User: A loop proline sits amid the site where this nanobody is modelled on its target, a ChrR-like cupin domain-containing protein from leotiomyceta. What surrounds it?

Target: MEQLEFHDPTSRADRSWKQTEPGIDEMILNQDPATGRKTLLQRWQPGAANAQRIFVHPYVEEIYIVEGDLTDTRLAQSWQKGAYAYRKPGMEHGPFTSKGGCLMFITCVPVDEKGL

Starting nanobody: QWQLVESGGGLVQAGGSLRLSCTASGRTESPRVMGWYRQTAGNEREWVAYIYRSGKSIYADSVKGRFTISRDNAKNTVYLQMNSLKPEDTAVYYCAAWSPLDALASGSEDYASWGQGTPVTVSS

A model of the two together, with the target as the first chain:
């Protein structure tokens, strides 16, 4: 992980939005190749939906909704700016939609028996 | 990328057992995470289980208590012991492996190394 002062995330030329699904892209803010730890912004366009399946990750995922909205279609629950989720590895979640679009701050932390 | 070879699939009667295995090669380090997915025609791959290099394992609710994942780190091999098989377990079973970088992606299955699959048919 890189040590960083406050800055505009989009001002660095080595960062870009990379589309992961239709209407959904992400920008990596920080990462550690040795451990696989990642911090990112994820952006959903209005009306975007991820793949219509259950998602599972082998890592800890932490999510904060910075702006907009997100609907969990499986649980029939909607969330807005200020909502928080913490996912242990193996937690089934999704699929999701976003009516107005959203911006999320996400950390991905691999499980390690020695210090994550 | 890892090169993965699955084996152990076949035809079995409901209530029976099968043991799948998968060997990872092509890199010197052991995969941090190995796992199994399964797929039926016309559907997305469905997660079955993960196992970490430590031996810690996690399972989909649909297989808990019936399936056991294990690994041999010296051989870079993962196993899936499938007991009390049901017709609903009929699928092509895929082995997957992740390194630290591969495990970072949103939609982690997009960054896994995958095997060719081994078919399992459970007859009623």
């Amino acid at each position: 992980m890189e040590q960083l002062e406050f800055h505009d995330p989009t001002s660095r030329a080595d960062r870009s939005w990379k589309q992961t699904e239709p209407g959904i892209d992400e920008m990596i803010l920080n990462q550690d190749p040795a451990t696989g730890r990642k911090t990112l912004l994820q952006r959903w366009q209005p009306g975007a939906a991820n793949a219509q399946r259950i998602f599972v990750h082998p890592y800890v995922e932490e999510i904060y909704i910075v702006e907009g909205d997100l609907t969990d279609t499986r649980l029939a629950q909607s969330w807005q700016k200020g909502a928080y989720a913490y996912r242990k590895p193996g937690m089934e979640h999704g699929p999701f939609t976003s009516k107005g679009g959203c911006l999320m701050f996400i950390t991905c932390v691999p499980v390690d028996e020695k210090g994550l | 990328q890892w090169q993965l070879v699955e084996s152990g699939g076949g035809l079995v009667q409901a209530g029976g057992s099968l043991r799948l295995s998968c060997t990872a090669s092509g890199r010197t380090e052991s995969p941090r995470v190995m796992g199994w997915y399964r797929q039926t025609a016309g559907n997305e791959r469905e997660w079955v289980a993960y196992i970490y290099r430590s031996g810690k394992s996690i399972y989909a609710d649909s297989v808990k208590g019936r399936f056991t994942i294990s690994r041999d780190n010296a051989k870079n091999t993962v196993y899936l012991q499938m007991n009390s098989l049901k017709p609903e377990d009929t699928a092509v079973y895929y082995c997957a492996a992740w390194s630290p970088l591969d495990a970072l992606a949103s939609g982690s299955e997009d960054y896994a190394s995958w095997g060719q699959g081994t078919p399992v048919t459970v007859s009623s």

Advisor: That is target P58, met by binder V33, Y50 and Y52, while CDR3 reaches target P33, T35, G36 and K38. Numbering is sequential along each chain, not by an antibody scheme. All structures and effects on binding here are a model's predictions, presumably reasonable but not measured.

User: What does Y50R/P100A do?

Advisor: Y50 in CDR2 lies against target V56, H57 and P58 and hydrogen-bonds to the V56 backbone, while P100 in CDR3 rests on target T35. Predicted binding is far weaker. The model cannot place this variant reliably, so no contacts explain the result, though losing the aromatic ring may matter. The starting design remains the template, the design each variant is built on.

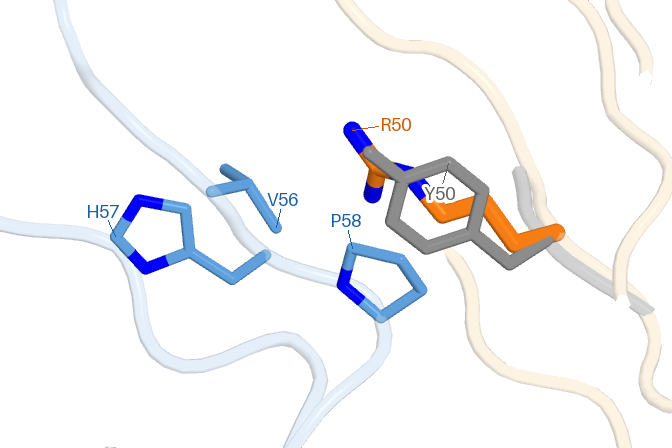
Y50R laid onto the earlier pose by target V56, H57 and P58, with the old side chain gray, the new one orange and target residues blue. These views use one predicted model apiece and draw its polar contacts as dashes; only those that persist from model to model count as bonds in the text.

User: And E109W?

Advisor: E109 in CDR3 forms a salt bridge with target R53. The substitution is predicted to be neutral and is not kept. The tryptophan finds no lasting partner and binder S106 loses its hydrogen bond to target E26, but binder R32 and W98 gain contact with target T35 and P58, perhaps compensating.

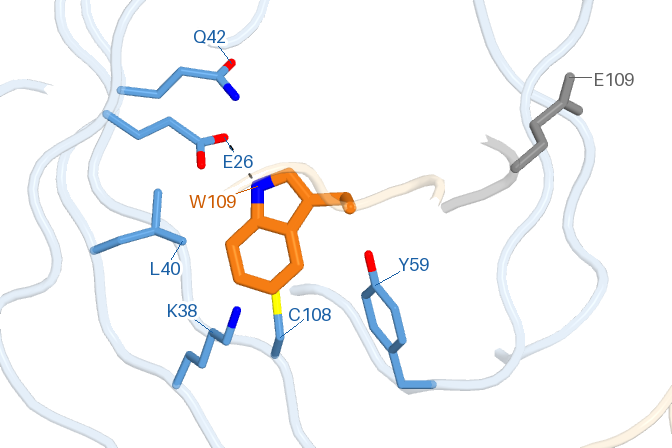
E109W, with the old binder laid onto the new pose, and target E26, K38 and Y59.

User: How about V33I/A103K?

Advisor: V33 in CDR1 touches target P58, and A103 in CDR3 has no consistent contact. The variant comes out behind in the prediction. It has no dependable placement, so crowding at P58 cannot be told apart from an effect of the added charge.

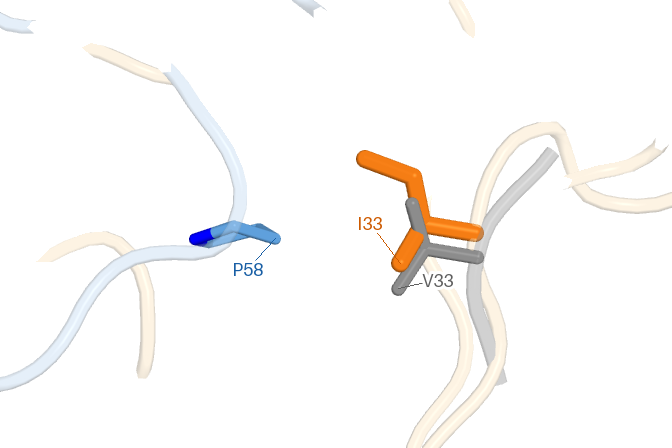
V33I beside target P58.

User: What happens with R32Y?

Advisor: R32 in CDR1 pairs its charge with target D112. The variant is superior by the score and becomes the template. Y32 lies against target P110 and hydrogen-bonds to the V111 backbone. Aromatic rings fit well against proline, which probably offers more than an exposed salt bridge.

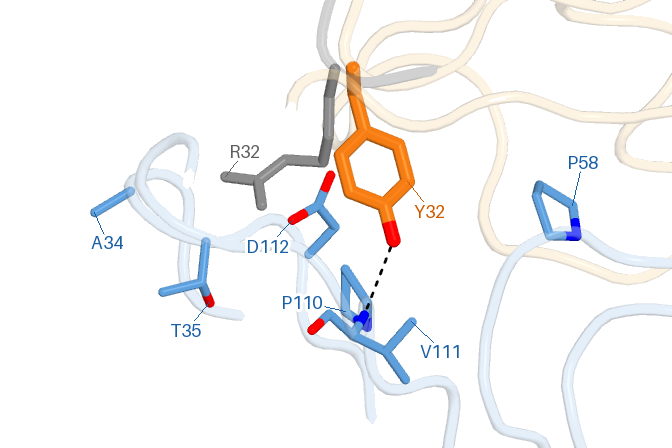
R32Y with target T35, P110, V111 and D112.

User: What about V33E/Y50F?

Advisor: Both old residues touch target P58, and Y50 also contacts target H57 and hydrogen-bonds to V56. Predicted binding is about unchanged, and the template stays. In a shifted pose, E33 still meets P58, and F50 keeps the ring contacts without the hydrogen bond. Binder Y37 and E44 gain bonds to the target backbone as Y32 loses its own. The hydroxyl at 50 seems dispensable, at least in this pairing.

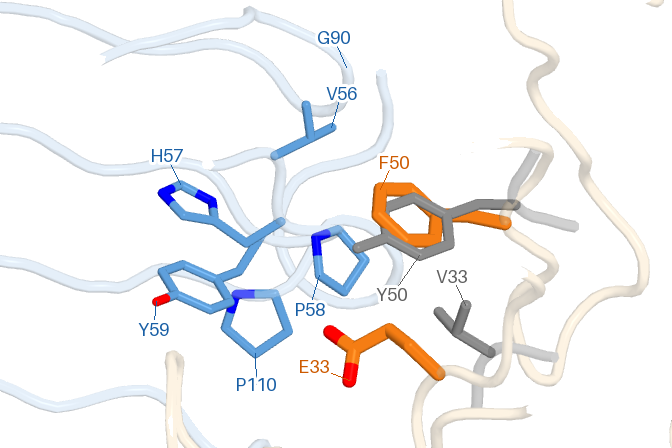
V33E/Y50F with target V56, H57 and P58.

User: And Y32H?

Advisor: Y32 holds target P110 and the V111 backbone. With histidine the design is less likely to bind, by the model. The binder moves, and H32 only grazes target A34 and E113. The smaller, more polar ring probably cannot cover the proline as tyrosine does.

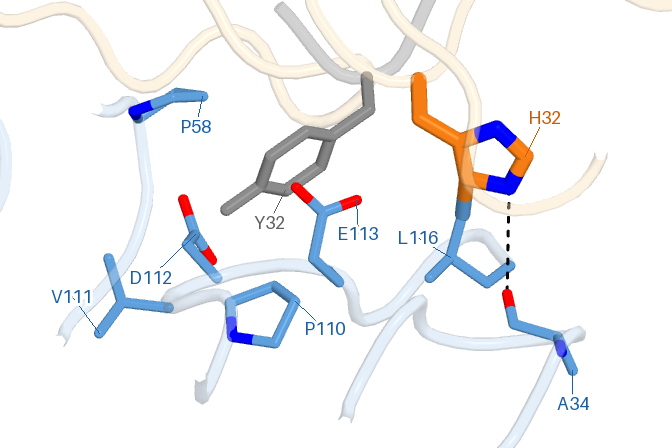
Y32H with target A34, P110, V111 and E113.

User: What does R53V/S106M do?

Advisor: Binder R53 in CDR2 brushes target G115, and the backbone of S106 in CDR3 bonds to target E26. The pair is predicted to be deleterious. V53 has no stable contact, while M106 nestles among target Q42, I63, F96 and I106 in an altered pose. That burial looks favorable, so the contacts do not explain the loss.

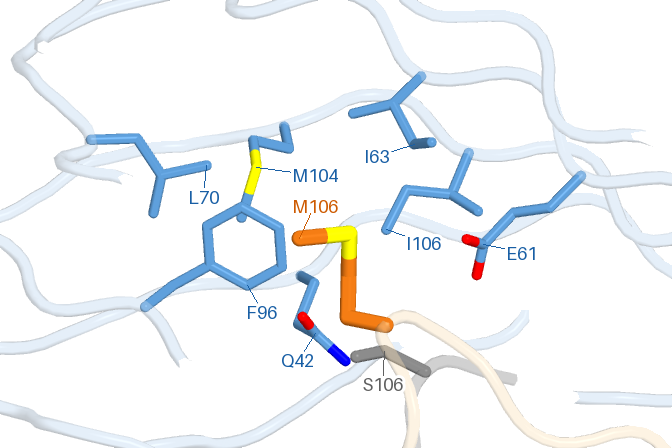
S106M, with the old binder laid onto the new pose, and target Q42, I63, F96 and I106.

User: How does Y50L fare?

Advisor: It replaces the ring spanning target V56, H57 and P58. The variant is far inferior by the score. No reliable pose emerges. Given that phenylalanine is tolerated alongside V33E, this stretch seems to need a flat aromatic face, beyond mere hydrophobicity.

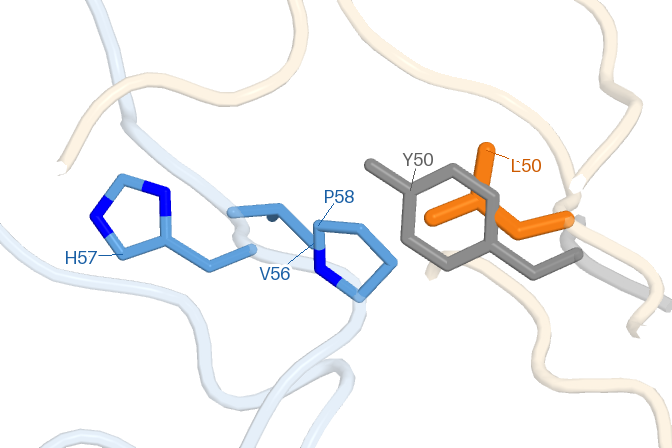
Y50L with target V56, H57 and P58.

User: And L101F/A105S?

Advisor: In CDR3, L101 touches target P33, and the A105 backbone bonds to target Y59. The variant comes out level in the prediction and is not carried forward. Both new residues hydrogen-bond to target K38, F101 through its backbone while also leaning on the lysine. This looks like an even exchange of contacts.

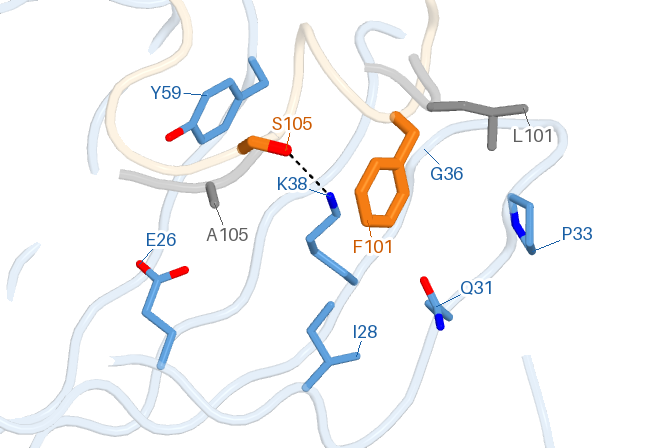
L101F/A105S with target P33, K38 and Y59.

User: What about Y52H/S54H?

Advisor: In CDR2, Y52 sits against target P58 and V111 and bonds to the P58 backbone, while S54 bonds to target D112. Predicted binding is weaker. H52 keeps the same partners, and H54 trades D112 for target V111 and E113. The smaller ring at 52 or the lost D112 bond could be responsible.

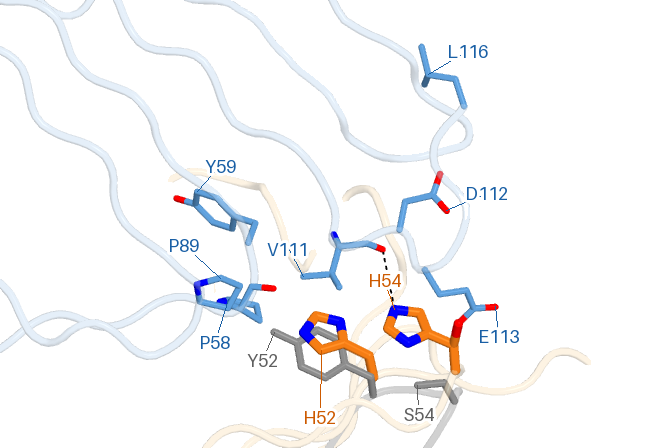
Y52H/S54H with target P58, V111, D112 and E113.

User: What happens with K56V/A105G?

Advisor: K56 in CDR2 has no regular partner, and A105 makes its backbone bond to target Y59. The variant comes out far ahead in the prediction, and both substitutions join R32Y in the template.

The new residues make only glancing contact, binder V56 with target V111 and G105 with target K38 and Y59. Elsewhere, Y32 gains target T35, Y52 gains target P110 and takes over the V111 backbone bond from Y32, and E109 loses its salt bridge. Smaller side chains may let the tyrosines settle more closely, but neither substitution can be credited alone.

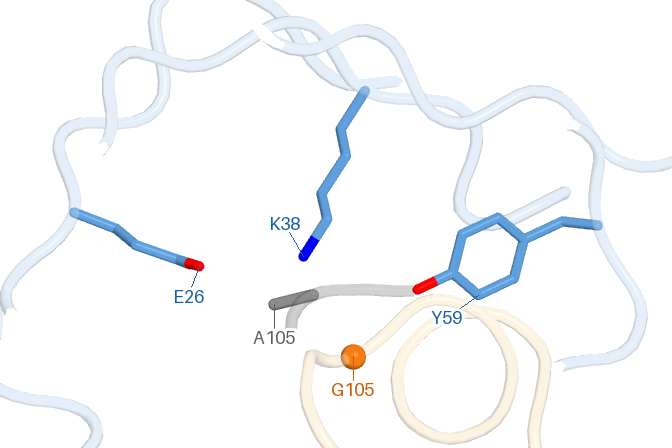
A105G with target E26, K38 and Y59.

User: And Y50G?

Advisor: In this template, Y50 covers target H57 and P58 and bonds to the backbone of target V56. The substitution is predicted to be strongly deleterious. Glycine makes no lasting contact and the pose changes, with V33 and Y52 no longer resting on target P58, nor Y32 on P110. The ring apparently positions its neighbors too.

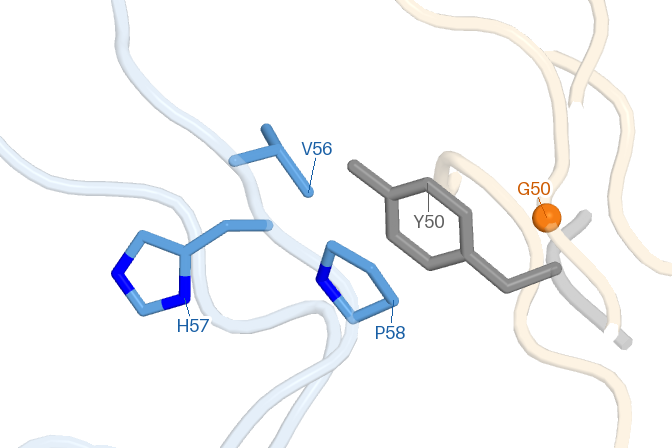
Y50G with target V56, H57 and P58.

User: How about L101S/D110E?

Advisor: Here L101 rests on target Q31, and D110, also in CDR3, forms a salt bridge with target R53. The variant is much less likely to bind, by the model. S101 only skims target P33, G36 and K38, E110 loses the bridge, and Y32 and Y52 shed some contacts. Lost hydrophobic bulk, a displaced charge or both may be the cause.

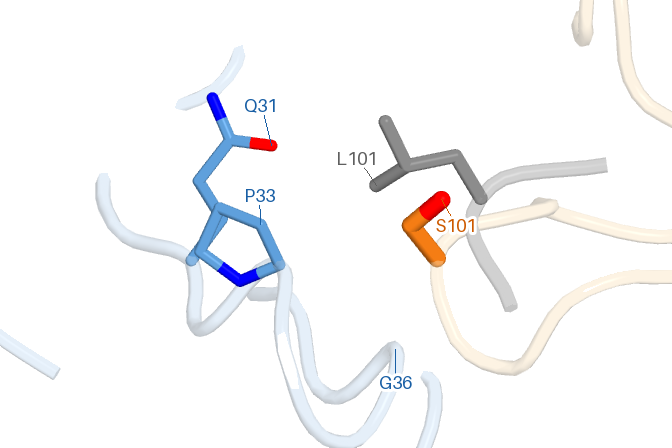
L101S with target Q31, P33 and G36.

User: What does A103K/G105W do?

Advisor: A103 lightly touches target P58 and Y59, as G105 does target K38 and Y59. Predicted binding is much weaker. K103 just reaches target Q19, while W105 spreads over target K38, P58, Y59, C108 and P110. Meanwhile Y32 loses target T35, and Y52 loses P110 and its V111 bond. The tryptophan may pry the tyrosines from their seats, although A103K also appears in an earlier losing variant and may share the blame.

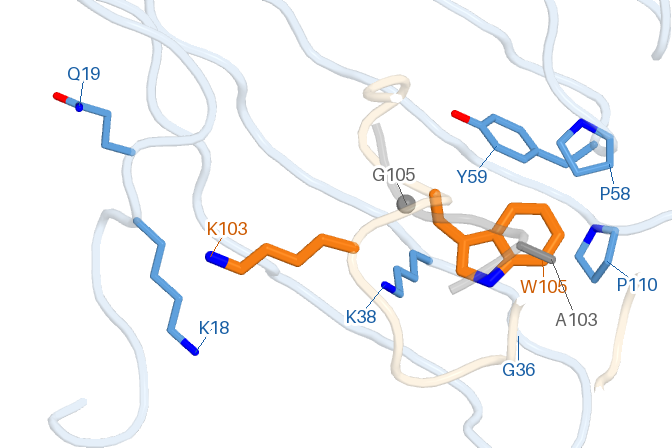
A103K/G105W with target Q19, K38, P58, Y59 and P110.

User: And Y52G?

Advisor: Y52 contacts target P58, P110, V111 and D112, bonding to the backbones of P58 and V111. The variant comes out far behind in the prediction. Glycine keeps none of this, and binder D110 loses its salt bridge as E109 regains one. The tyrosine probably matters because it spans two target loops.

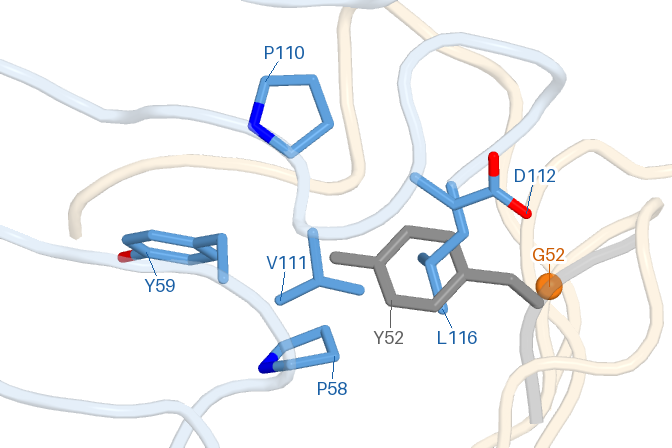
Y52G with target P58, P110, V111 and D112.

User: What about Y32T?

Advisor: Y32 lies against target T35, P110 and D112. The variant is greatly inferior by the score. T32 holds none of them, and binder L101 and L104 lose contacts with target Q31, G36 and K38. Threonine is probably too short to fill this space, and the effect appears to spread to CDR3.

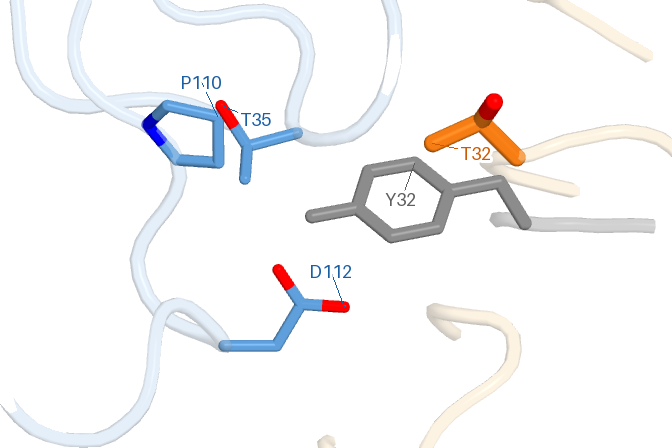
Y32T with target T35, P110 and D112.

User: Which design is best overall?

Advisor: It is R32Y/K56V/A105G, with a confidently modelled interface and far stronger predicted binding than the start.

Its sequence: QWQLVESGGGLVQAGGSLRLSCTASGRTESPYVMGWYRQTAGNEREWVAYIYRSGVSIYADSVKGRFTISRDNAKNTVYLQMNSLKPEDTAVYYCAAWSPLDALGSGSEDYASWGQGTPVTVSS

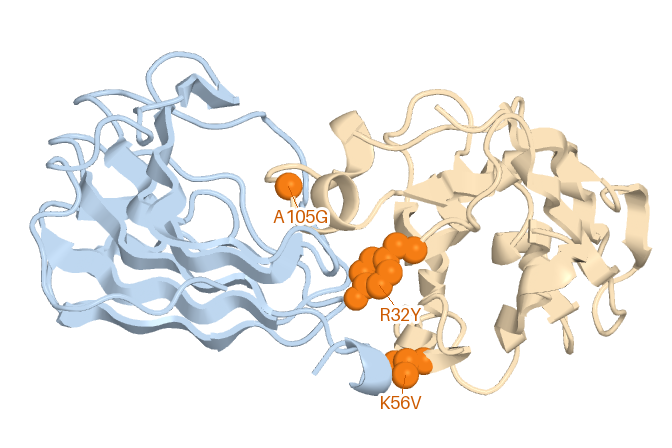
The whole final complex, target pale blue and binder pale orange, with the side chains changed by R32Y/K56V/A105G as orange spheres.

User: So what does this target want from a binder?

Advisor: The predictions favor aromatic rings against its loop prolines: binder Y50 on target H57 and P58, Y52 between P58 and P110, and Y32 on P110 and T35. Phenylalanine may serve at 50, whereas tyrosine leads everything else tried at 32 and 52.

Around that core, they favor binder V56 together with G105 and, on evidence from paired substitutions only, a large hydrophobic residue at 101 and aspartate at 110 facing target R53. Binder W47, I58 and L104 add nonpolar contacts but are untested.

They disfavor leucine or glycine at 50, glycine at 52, histidine or threonine at 32, and K103 with W105. Added bulk in CDR3 can create contacts without improving predicted binding, so the priority appears to be keeping the three tyrosines seated.